Mutating an antibody Fv against KhpA

The target was the RNA-binding protein KhpA from Eubacteriales, or possibly one domain of it: MSTDISELQELLLFLCRSLVLDTEAVQVKIDEQGNTVAMKVTCSPDDMGRLIGRGGRRAQAIRVLMKAKASQVDRRVVIDFVD

The starting antibody Fv was: VH: EVKLVESGGGLGQPGGSLRLSCATSGFDISDVELNWARQPPGKALEWLGFIFSSILGSTTEYSASVKGRFTISRDNSQGILYLQMNTLRAEDSATYYCARDDITDPMYWGQGTSVTVSS VL: DVLMTQTPLSLPVSLGDQASISCRFSQSLSNRSLIYLLEWYLQKSGQSPKLLIYKASKLASGVPDRFSGSGSGTDFTLKISRVEAEDLGVYYCFQAFLLPDTFGGGTKLEIK

Predicted complex (target, then binder):
Amino acid sequence: MSTDISELQELLLFLCRSLVLDTEAVQVKIDEQGNTVAMKVTCSPDDMGRLIGRGGRRAQAIRVLMKAKASQVDRRVVIDFVD
Amino acid sequence: EVKLVESGGGLGQPGGSLRLSCATSGFDISDVELNWARQPPGKALEWLGFIFSSILGSTTEYSASVKGRFTISRDNSQGILYLQMNTLRAEDSATYYCARDDITDPMYWGQGTSVTVSS
Amino acid sequence: DVLMTQTPLSLPVSLGDQASISCRFSQSLSNRSLIYLLEWYLQKSGQSPKLLIYKASKLASGVPDRFSGSGSGTDFTLKISRVEAEDLGVYYCFQAFLLPDTFGGGTKLEIK
Repeated sequence: MSTDISELQELLLFLCRSLVLDTEAVQVKIDEQGNTVAMKVTCSPDDMGRLIGRGGRRAQAIRVLMKAKASQVDRRVVIDFVD
Repeated sequence: EVKLVESGGGLGQPGGSLRLSCATSGFDISDVELNWARQPPGKALEWLGFIFSSILGSTTEYSASVKGRFTISRDNSQGILYLQMNTLRAEDSATYYCARDDITDPMYWGQGTSVTVSS
Repeated sequence: DVLMTQTPLSLPVSLGDQASISCRFSQSLSNRSLIYLLEWYLQKSGQSPKLLIYKASKLASGVPDRFSGSGSGTDFTLKISRVEAEDLGVYYCFQAFLLPDTFGGGTKLEIK
């Protein structure tokens, strides 16, 4: 796994683990598709609401932060919260 | 115990400013989304805006009725949420509430502070 | 923006009656992980709002089981099986499904 993809994964794990109760259940799967890094987040079922937030506002804030980081390393990201 | 107490309400003048405070205890103010809402006398509740947790960048969102005039901020070390109200109008007269958003649990509301903007 | 219509605006009852209050939305709120963003509040005169129902159907702590919430999609209902004097006041539905967050116009539950 390249250094830039590892940094993206670490940031997404950090953000998600900061918002959930069961930090050990958070996983991020990476699928690199050219310049796009597809990232799938799973967590305990009781925590998914904490990641998504009211009106999806937490999920959107996470995507904005991840897009800003990805731009710094010349990547595109797509974040999917899988329930 | 989670507690939110609004203060700083009172009489304002059109075009003037007021700053409301929401003192919090029982939780880390930086870890949650915090909201302001209001209720004019005899009218329905109106959501005004919120501030994200610090981990999510502390960014803010506002309703169209106050965007550009009101600013939400917080002091994480003191545990205080603020509403800076500029360019006051008569229609800003209301009871103002702060609320903690606990996404999987019910929201916690303060008791309110009254603002009257003289015409 | 989501258009929401809360009905009725006034609901006169006798104590012991069943009461039913409706919220209807211009867009579906049952889409996936967002259905839990529908809430019901009671506001008594001179008091802050008190949460009754969250996630459309779950009772908040300390709320009597004579209250129930139901619905999906565009239509949501709050029911009170037997109205008591402490239930009088103004009821609001609230959605945080789409920005901006929105309260309904309110339903005043009052004695005939």

Residues are numbered sequentially along each chain. Antibody residues are marked heavy or light, and all others belong to the target. Every structure and binding effect was predicted by computer, not measured.

The site combined a basic stretch (Arg50, Arg54, Arg57 and Arg58, around loop residues Gly53 and Gly55) with a largely nonpolar helical patch (Phe14, Leu15, Ser18, Leu19, Ala61, Ile62 and Leu65). Heavy Glu33, heavy Asp101, light Glu39 and light Asp101 formed salt bridges to the arginines, while CDR-H2 lay against the patch. The starting design served as the first baseline.

Round 1 tested light Leu34Ile in CDR-L1, where the leucine had no steady contact with KhpA. Predicted binding was essentially unchanged, and leucine stayed. Isoleucine made no lasting contact either, so the difference in branching probably mattered little.

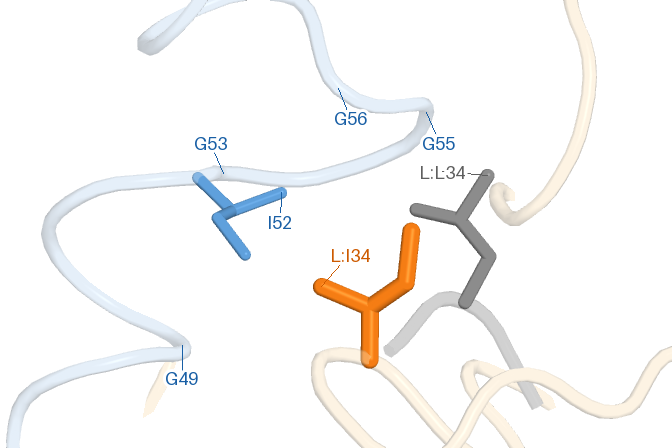
Light Leu34Ile near target Gly53 and Gly55, with the old side chain in gray, the new one in orange and target residues in blue. In every panel, a dashed line is a polar contact in that particular model; the text goes by what most predictions agree on, which may be fewer bonds.

Round 2 made light Leu37Trp, changing a CDR-L1 residue that rested against Arg54. Predicted affinity was higher, and this became the baseline. Tryptophan covered both Gly53 and Arg54, and light Ala96 gained a backbone hydrogen bond to Arg57. The broad, flat ring probably suited the exposed glycine backbone and its arginine neighbor.

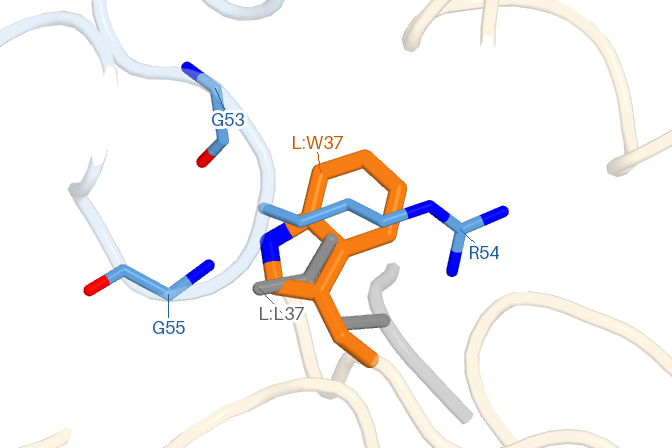
Light Leu37Trp beside target Gly53, Arg54 and Gly55.

Round 3 combined heavy Leu56Asn/Asp101Asn. The CDR-H2 leucine had touched Leu19, Arg58 and Ala61, and the CDR-H3 aspartate had formed a salt bridge with Arg54. The variant scored far below the baseline and was dropped. It could not be placed reliably on the target. Losing either the nonpolar surface or the charge could have been responsible.

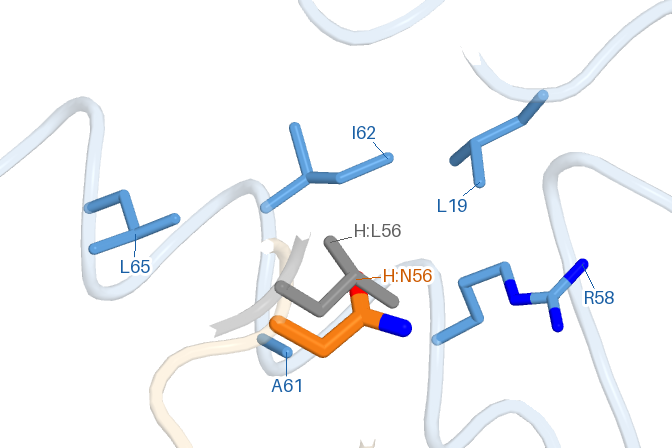
Heavy Leu56Asn with target Leu19, Arg58 and Ala61.

In round 4, heavy Phe52Asn/light Glu39Ser replaced a CDR-H2 ring lying against Arg57 and Ala61 and a CDR-L1 carboxylate paired with Arg54. Predicted binding was weaker, so neither mutation was kept. The binding geometry was uncertain. Packing and a salt bridge were presumably both sacrificed, but their costs could not be separated.

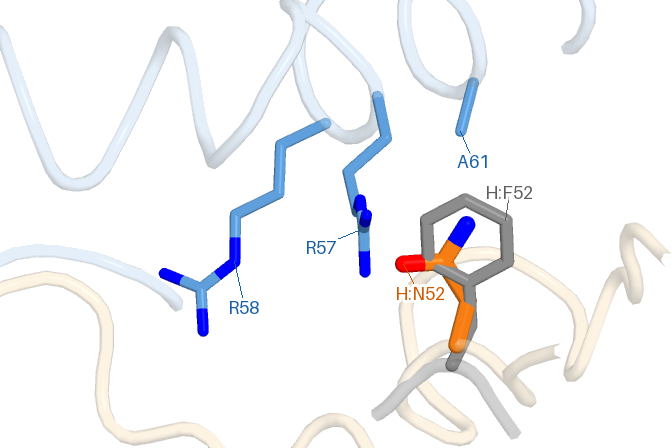
Heavy Phe52Asn with target Arg57, Arg58 and Ala61.

Round 5 tried heavy Leu56Ser alone, again replacing the leucine that met Leu19, Arg58 and Ala61. Predicted affinity was much lower, and the baseline stood. No dependable model of the complex emerged. A small polar side chain probably could not cover the hydrophobic surface that leucine had buried.

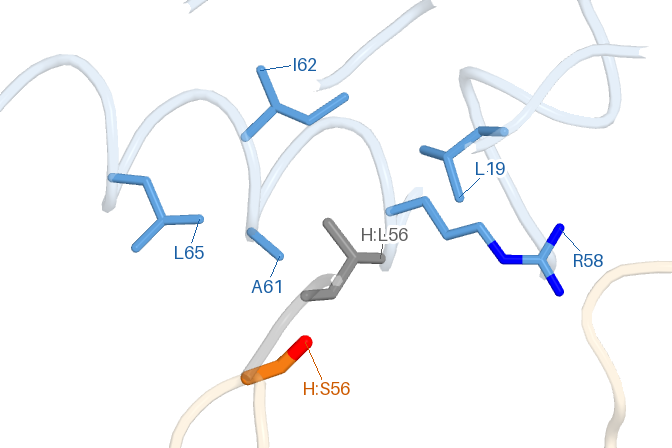
Heavy Leu56Ser facing target Leu19, Ala61 and Ile62.

Round 6 changed its CDR-H2 neighbor through heavy Ile55Asp. The isoleucine had contacted Phe14, Leu15, Ser18 and Leu19. This mutation was expected to hurt badly and was discarded. The variant found no convincing orientation, plausibly because stripping water from a carboxylate is costly against a mostly nonpolar helix.

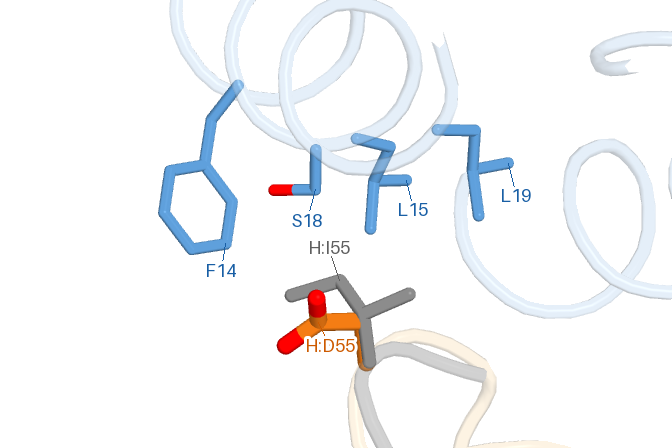
Heavy Ile55Asp beside target Phe14, Leu15, Ser18 and Leu19.

Round 7 paired heavy Ile103Lys/light Phe97Met. The CDR-H3 isoleucine had lain against Gly49 and Gly53, and the CDR-L3 phenylalanine against Gly55. The pair scored about level with the baseline and was not adopted. Lysine reached Leu19 and hydrogen-bonded to the Val20 backbone, while its own backbone bonded to Arg50. Methionine only grazed Gly55. Heavy Asp101 gained a salt bridge to Arg58, but heavy Ile55 lost Leu19 and heavy Thr104 lost Arg50, so gains and losses may have canceled.

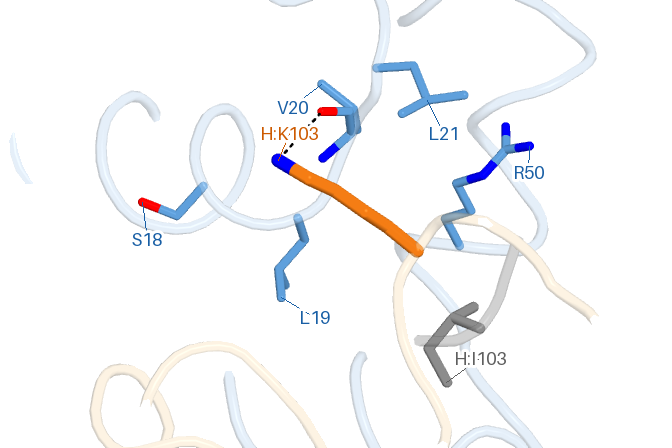
Heavy Ile103Lys near target Leu19, Val20 and Arg50, with the old binder overlaid on the new pose.

Round 8 introduced heavy Asp102Phe/light Ala96Gly. The CDR-H3 aspartate had no regular target partner, whereas the CDR-L3 alanine touched Arg54 and bonded to Arg57 through its backbone. Computed affinity was lower, and both were left behind. The complex was too uncertain to read contacts from. Glycine may have loosened its loop, or phenylalanine may have disturbed CDR-H3.

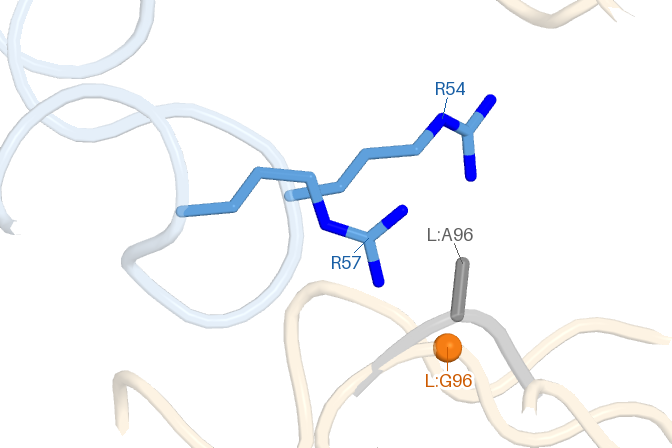
Light Ala96Gly near target Arg54 and Arg57, with the variant overlaid on the earlier pose.

Round 9 made light Arg32Lys in CDR-L1, where arginine formed a salt bridge with Asp80. Predicted binding hardly moved, and the baseline was retained. Lysine held no steady contact, which suggested that this bridge outside the main site contributed little.

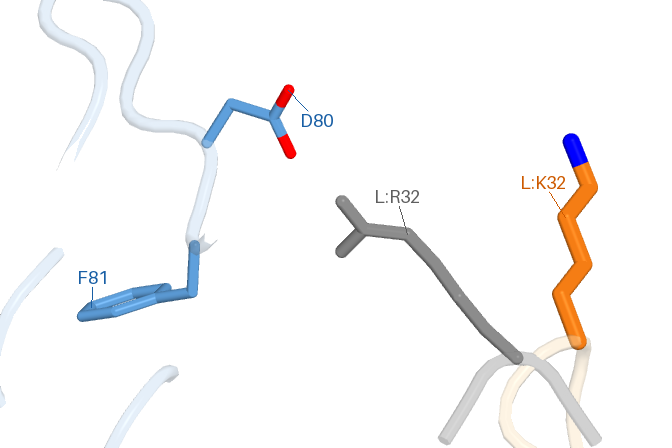
Light Arg32Lys near target Asp80 and Phe81.

In round 10, heavy Phe52Glu put an acid in place of the ring touching Arg57 and Ala61. The variant scored much like the baseline and was not carried forward. Glutamate paired with Arg58 and heavy Glu33 gained a bridge to Arg57, while heavy Ile55 lost Leu15. The added charge pairing appeared to offset the lost packing.

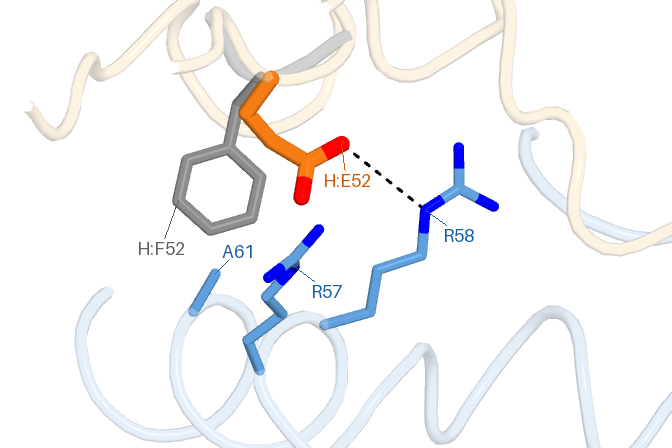
Heavy Phe52Glu among target Arg57, Arg58 and Ala61.

Round 11 replaced the same ring, still against Arg57 and Ala61, through heavy Phe52Leu. Predicted binding was stronger, making this the new baseline. Leucine kept only the Arg57 contact, and the antibody shifted on the target. Salt bridges formed from heavy Glu33 to Arg57 and from heavy Asp101 to Arg58, and the heavy Ile103 backbone replaced heavy Thr104 in hydrogen-bonding to Arg50. Heavy Ile55 lost Leu19, and heavy Ile103 lost Gly53. The smaller nonpolar side chain may have allowed a better overall seating.

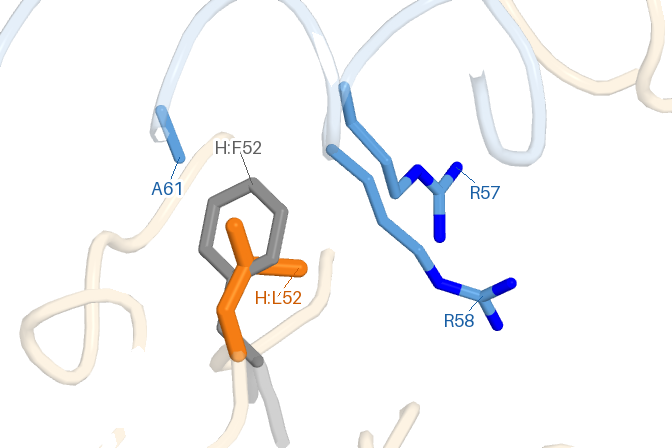
Heavy Phe52Leu among target Arg57, Arg58 and Ala61.

Round 12 tested heavy Leu56Glu, with the leucine still contacting Leu19, Arg58 and Ala61. Predicted binding was far weaker, and leucine remained. No trustworthy bound arrangement was found. Despite the nearby arginine, this position seemed to need hydrophobic packing more than an opposite charge.

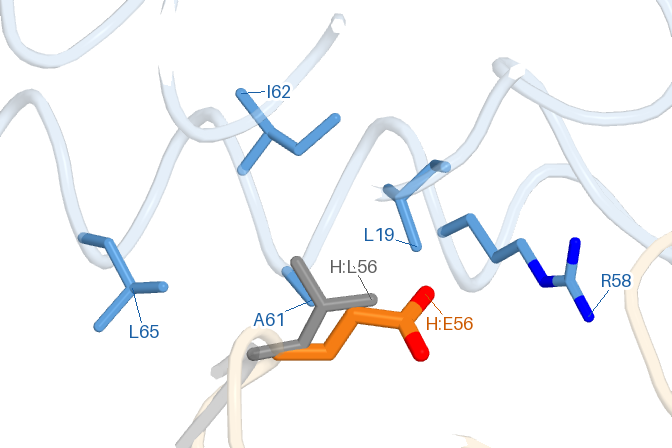
Heavy Leu56Glu facing target Leu19, Arg58 and Ala61.

Round 13 made light Ala96Tyr. The alanine touched Arg54 and shared a backbone-to-backbone hydrogen bond with Gly55. This variant scored below the baseline and was set aside. Tyrosine preserved both interactions, but heavy Asp101 lost its bridge to Arg58. The local contacts did not explain the result, though the added bulk may have disturbed neighboring loops.

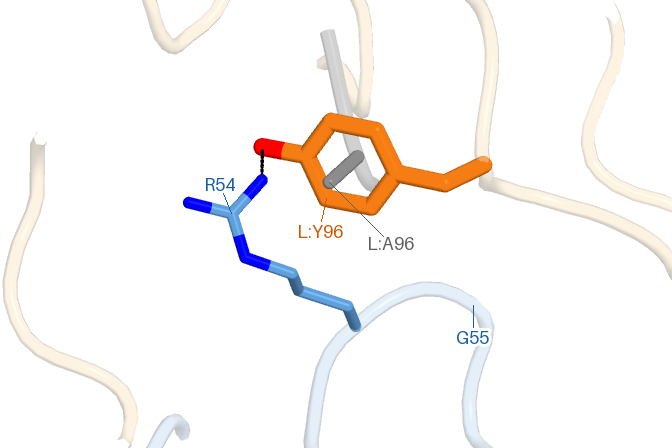
Light Ala96Tyr beside target Arg54 and Gly55.

In round 14, heavy Leu56Met put an unbranched side chain where leucine met Leu19, Arg58 and Ala61. Predicted affinity was lower, leaving the baseline in place. Methionine touched Leu15, Leu19, Ala61 and Ile62, but no longer Arg58. The penalty was smaller than with serine or glutamate, suggesting that nonpolar character mattered most and that leucine's compact, less flexible shape also counted.

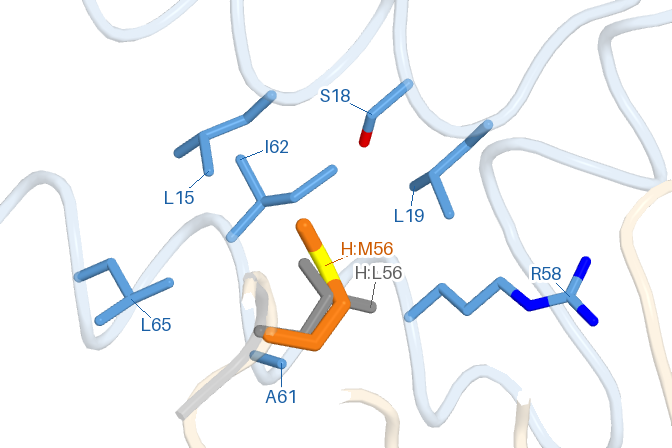
Heavy Leu56Met with target Leu15, Leu19, Arg58, Ala61 and Ile62.

Round 15 reversed a charge with heavy Asp101Lys. The aspartate had bridged to both Arg54 and Arg58. The mutation was expected to hurt severely and was rejected. The model gave no reliable placement, and the likely cause was repulsion between lysine and the arginines that had attracted aspartate.

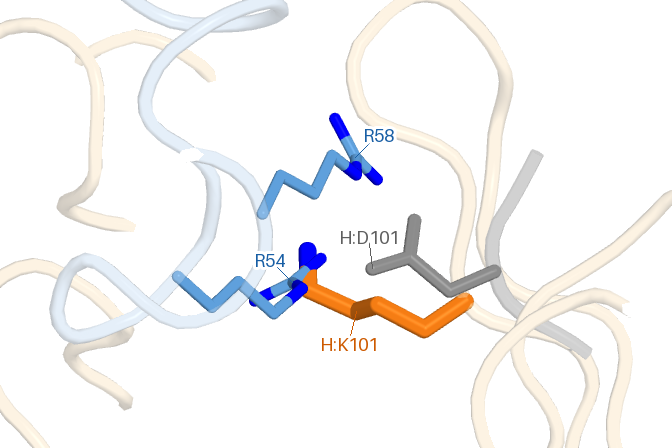
Heavy Asp101Lys near target Arg54 and Arg58, with the variant overlaid on the earlier pose.

Round 16 tried heavy Ile55His, where isoleucine now rested on Phe14. Modeled binding was weaker, so isoleucine was kept. Histidine merely brushed Leu15 and Leu65, although light Trp37 gained a hydrogen bond to the Gly49 backbone. As with aspartate, a more polar residue seemed poorly matched to this patch.

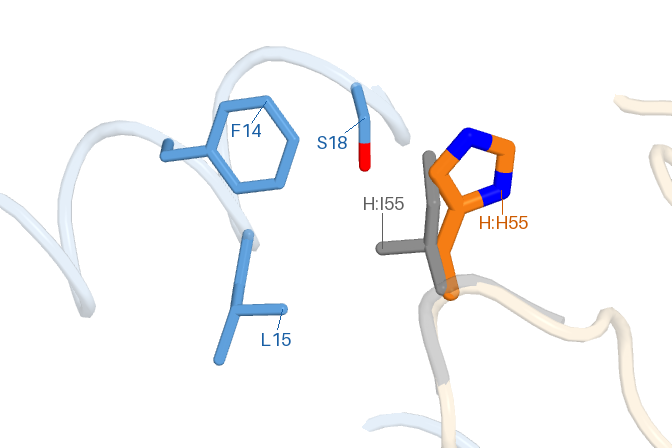
Heavy Ile55His beside target Phe14, Leu15 and Ser18.

Round 17 shortened a CDR-H1 acid with heavy Glu33Asp. Glutamate had bridged to Arg57 and Arg58 and lain along the latter. The variant scored above the baseline and replaced it. Aspartate kept only the Arg58 bridge. Heavy Ile55 regained Leu19, and heavy Ile103 settled against Arg50 and Arg58 while giving up its backbone bond to Arg50. Heavy Asp101 lost Arg58, and light Lys55 no longer sat close to Arg50. Better packing and less repulsion may have outweighed the lost polar contacts.

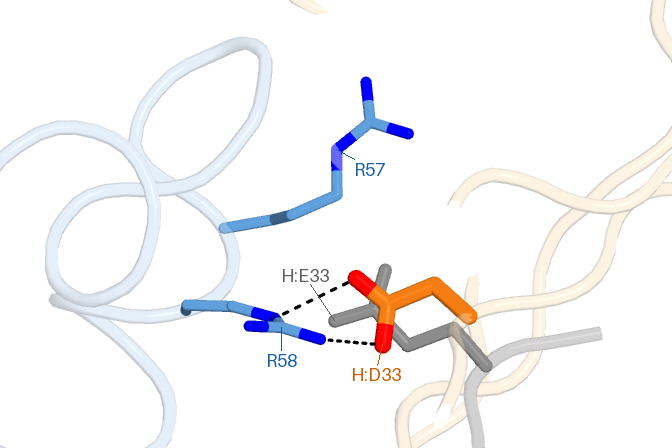
Heavy Glu33Asp with target Arg57 and Arg58.

Round 18 combined heavy Ser53Val/Pro106Ala. The CDR-H2 serine had only skimmed Leu19 and Arg58, and the CDR-H3 proline had no persistent target contact. Predicted affinity was higher, and both mutations were kept. Neither new residue engaged the target more than its predecessor, but heavy Ile103 traded Arg50 for Gly53, and light Ala96 gained a backbone hydrogen bond to Arg57. An indirect effect on loop shape was plausible, though neither mutation could be credited alone.

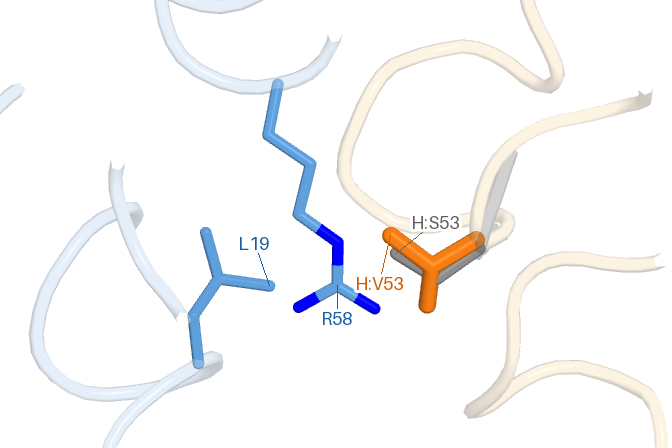
Heavy Ser53Val near target Leu19 and Arg58.

The best design carried heavy Glu33Asp/Phe52Leu/Ser53Val/Pro106Ala and light Leu37Trp. Its predicted binding was far stronger than that of the starting antibody, and its interface was modeled with confidence.

Its sequence was: VH: EVKLVESGGGLGQPGGSLRLSCATSGFDISDVDLNWARQPPGKALEWLGFILVSILGSTTEYSASVKGRFTISRDNSQGILYLQMNTLRAEDSATYYCARDDITDAMYWGQGTSVTVSS VL: DVLMTQTPLSLPVSLGDQASISCRFSQSLSNRSLIYWLEWYLQKSGQSPKLLIYKASKLASGVPDRFSGSGSGTDFTLKISRVEAEDLGVYYCFQAFLLPDTFGGGTKLEIK

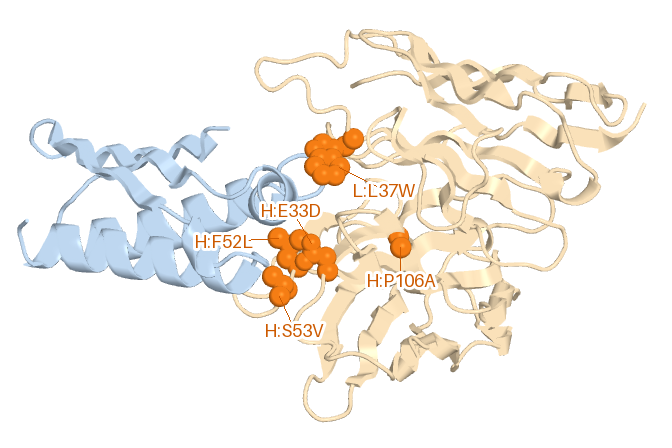
The final complex, with the target in pale blue, the antibody in pale orange and the side chains that differ from the start as orange spheres.

Overall, the predictions favored branched hydrophobic side chains on the helical patch and acids facing the arginines. Heavy Ile55 covered Phe14, Ser18 and Leu19, and heavy Leu56 covered Leu19, Arg58, Ala61 and Ile62. Heavy Asp101 and light Glu39 paired with Arg54, light Asp101 with Arg57, and the short heavy Asp33 with Arg58. The models also preferred the broad ring of light Trp37 over Gly53 and Arg54, the moderate size of heavy Leu52 beside Arg57, and the small light Ala96, whose backbone bonded to Gly55 and Arg57. Heavy Val53 and heavy Ala106 were supported only as a pair.

The changes to avoid were polar or charged residues at heavy positions 55 and 56, a positive charge at heavy 101, and a bulky ring at light 96. Even methionine fell short at heavy 56. Reaching more target residues or adding salt bridges did not reliably raise predicted affinity, which seemed to depend on how each side chain let the whole interface fit.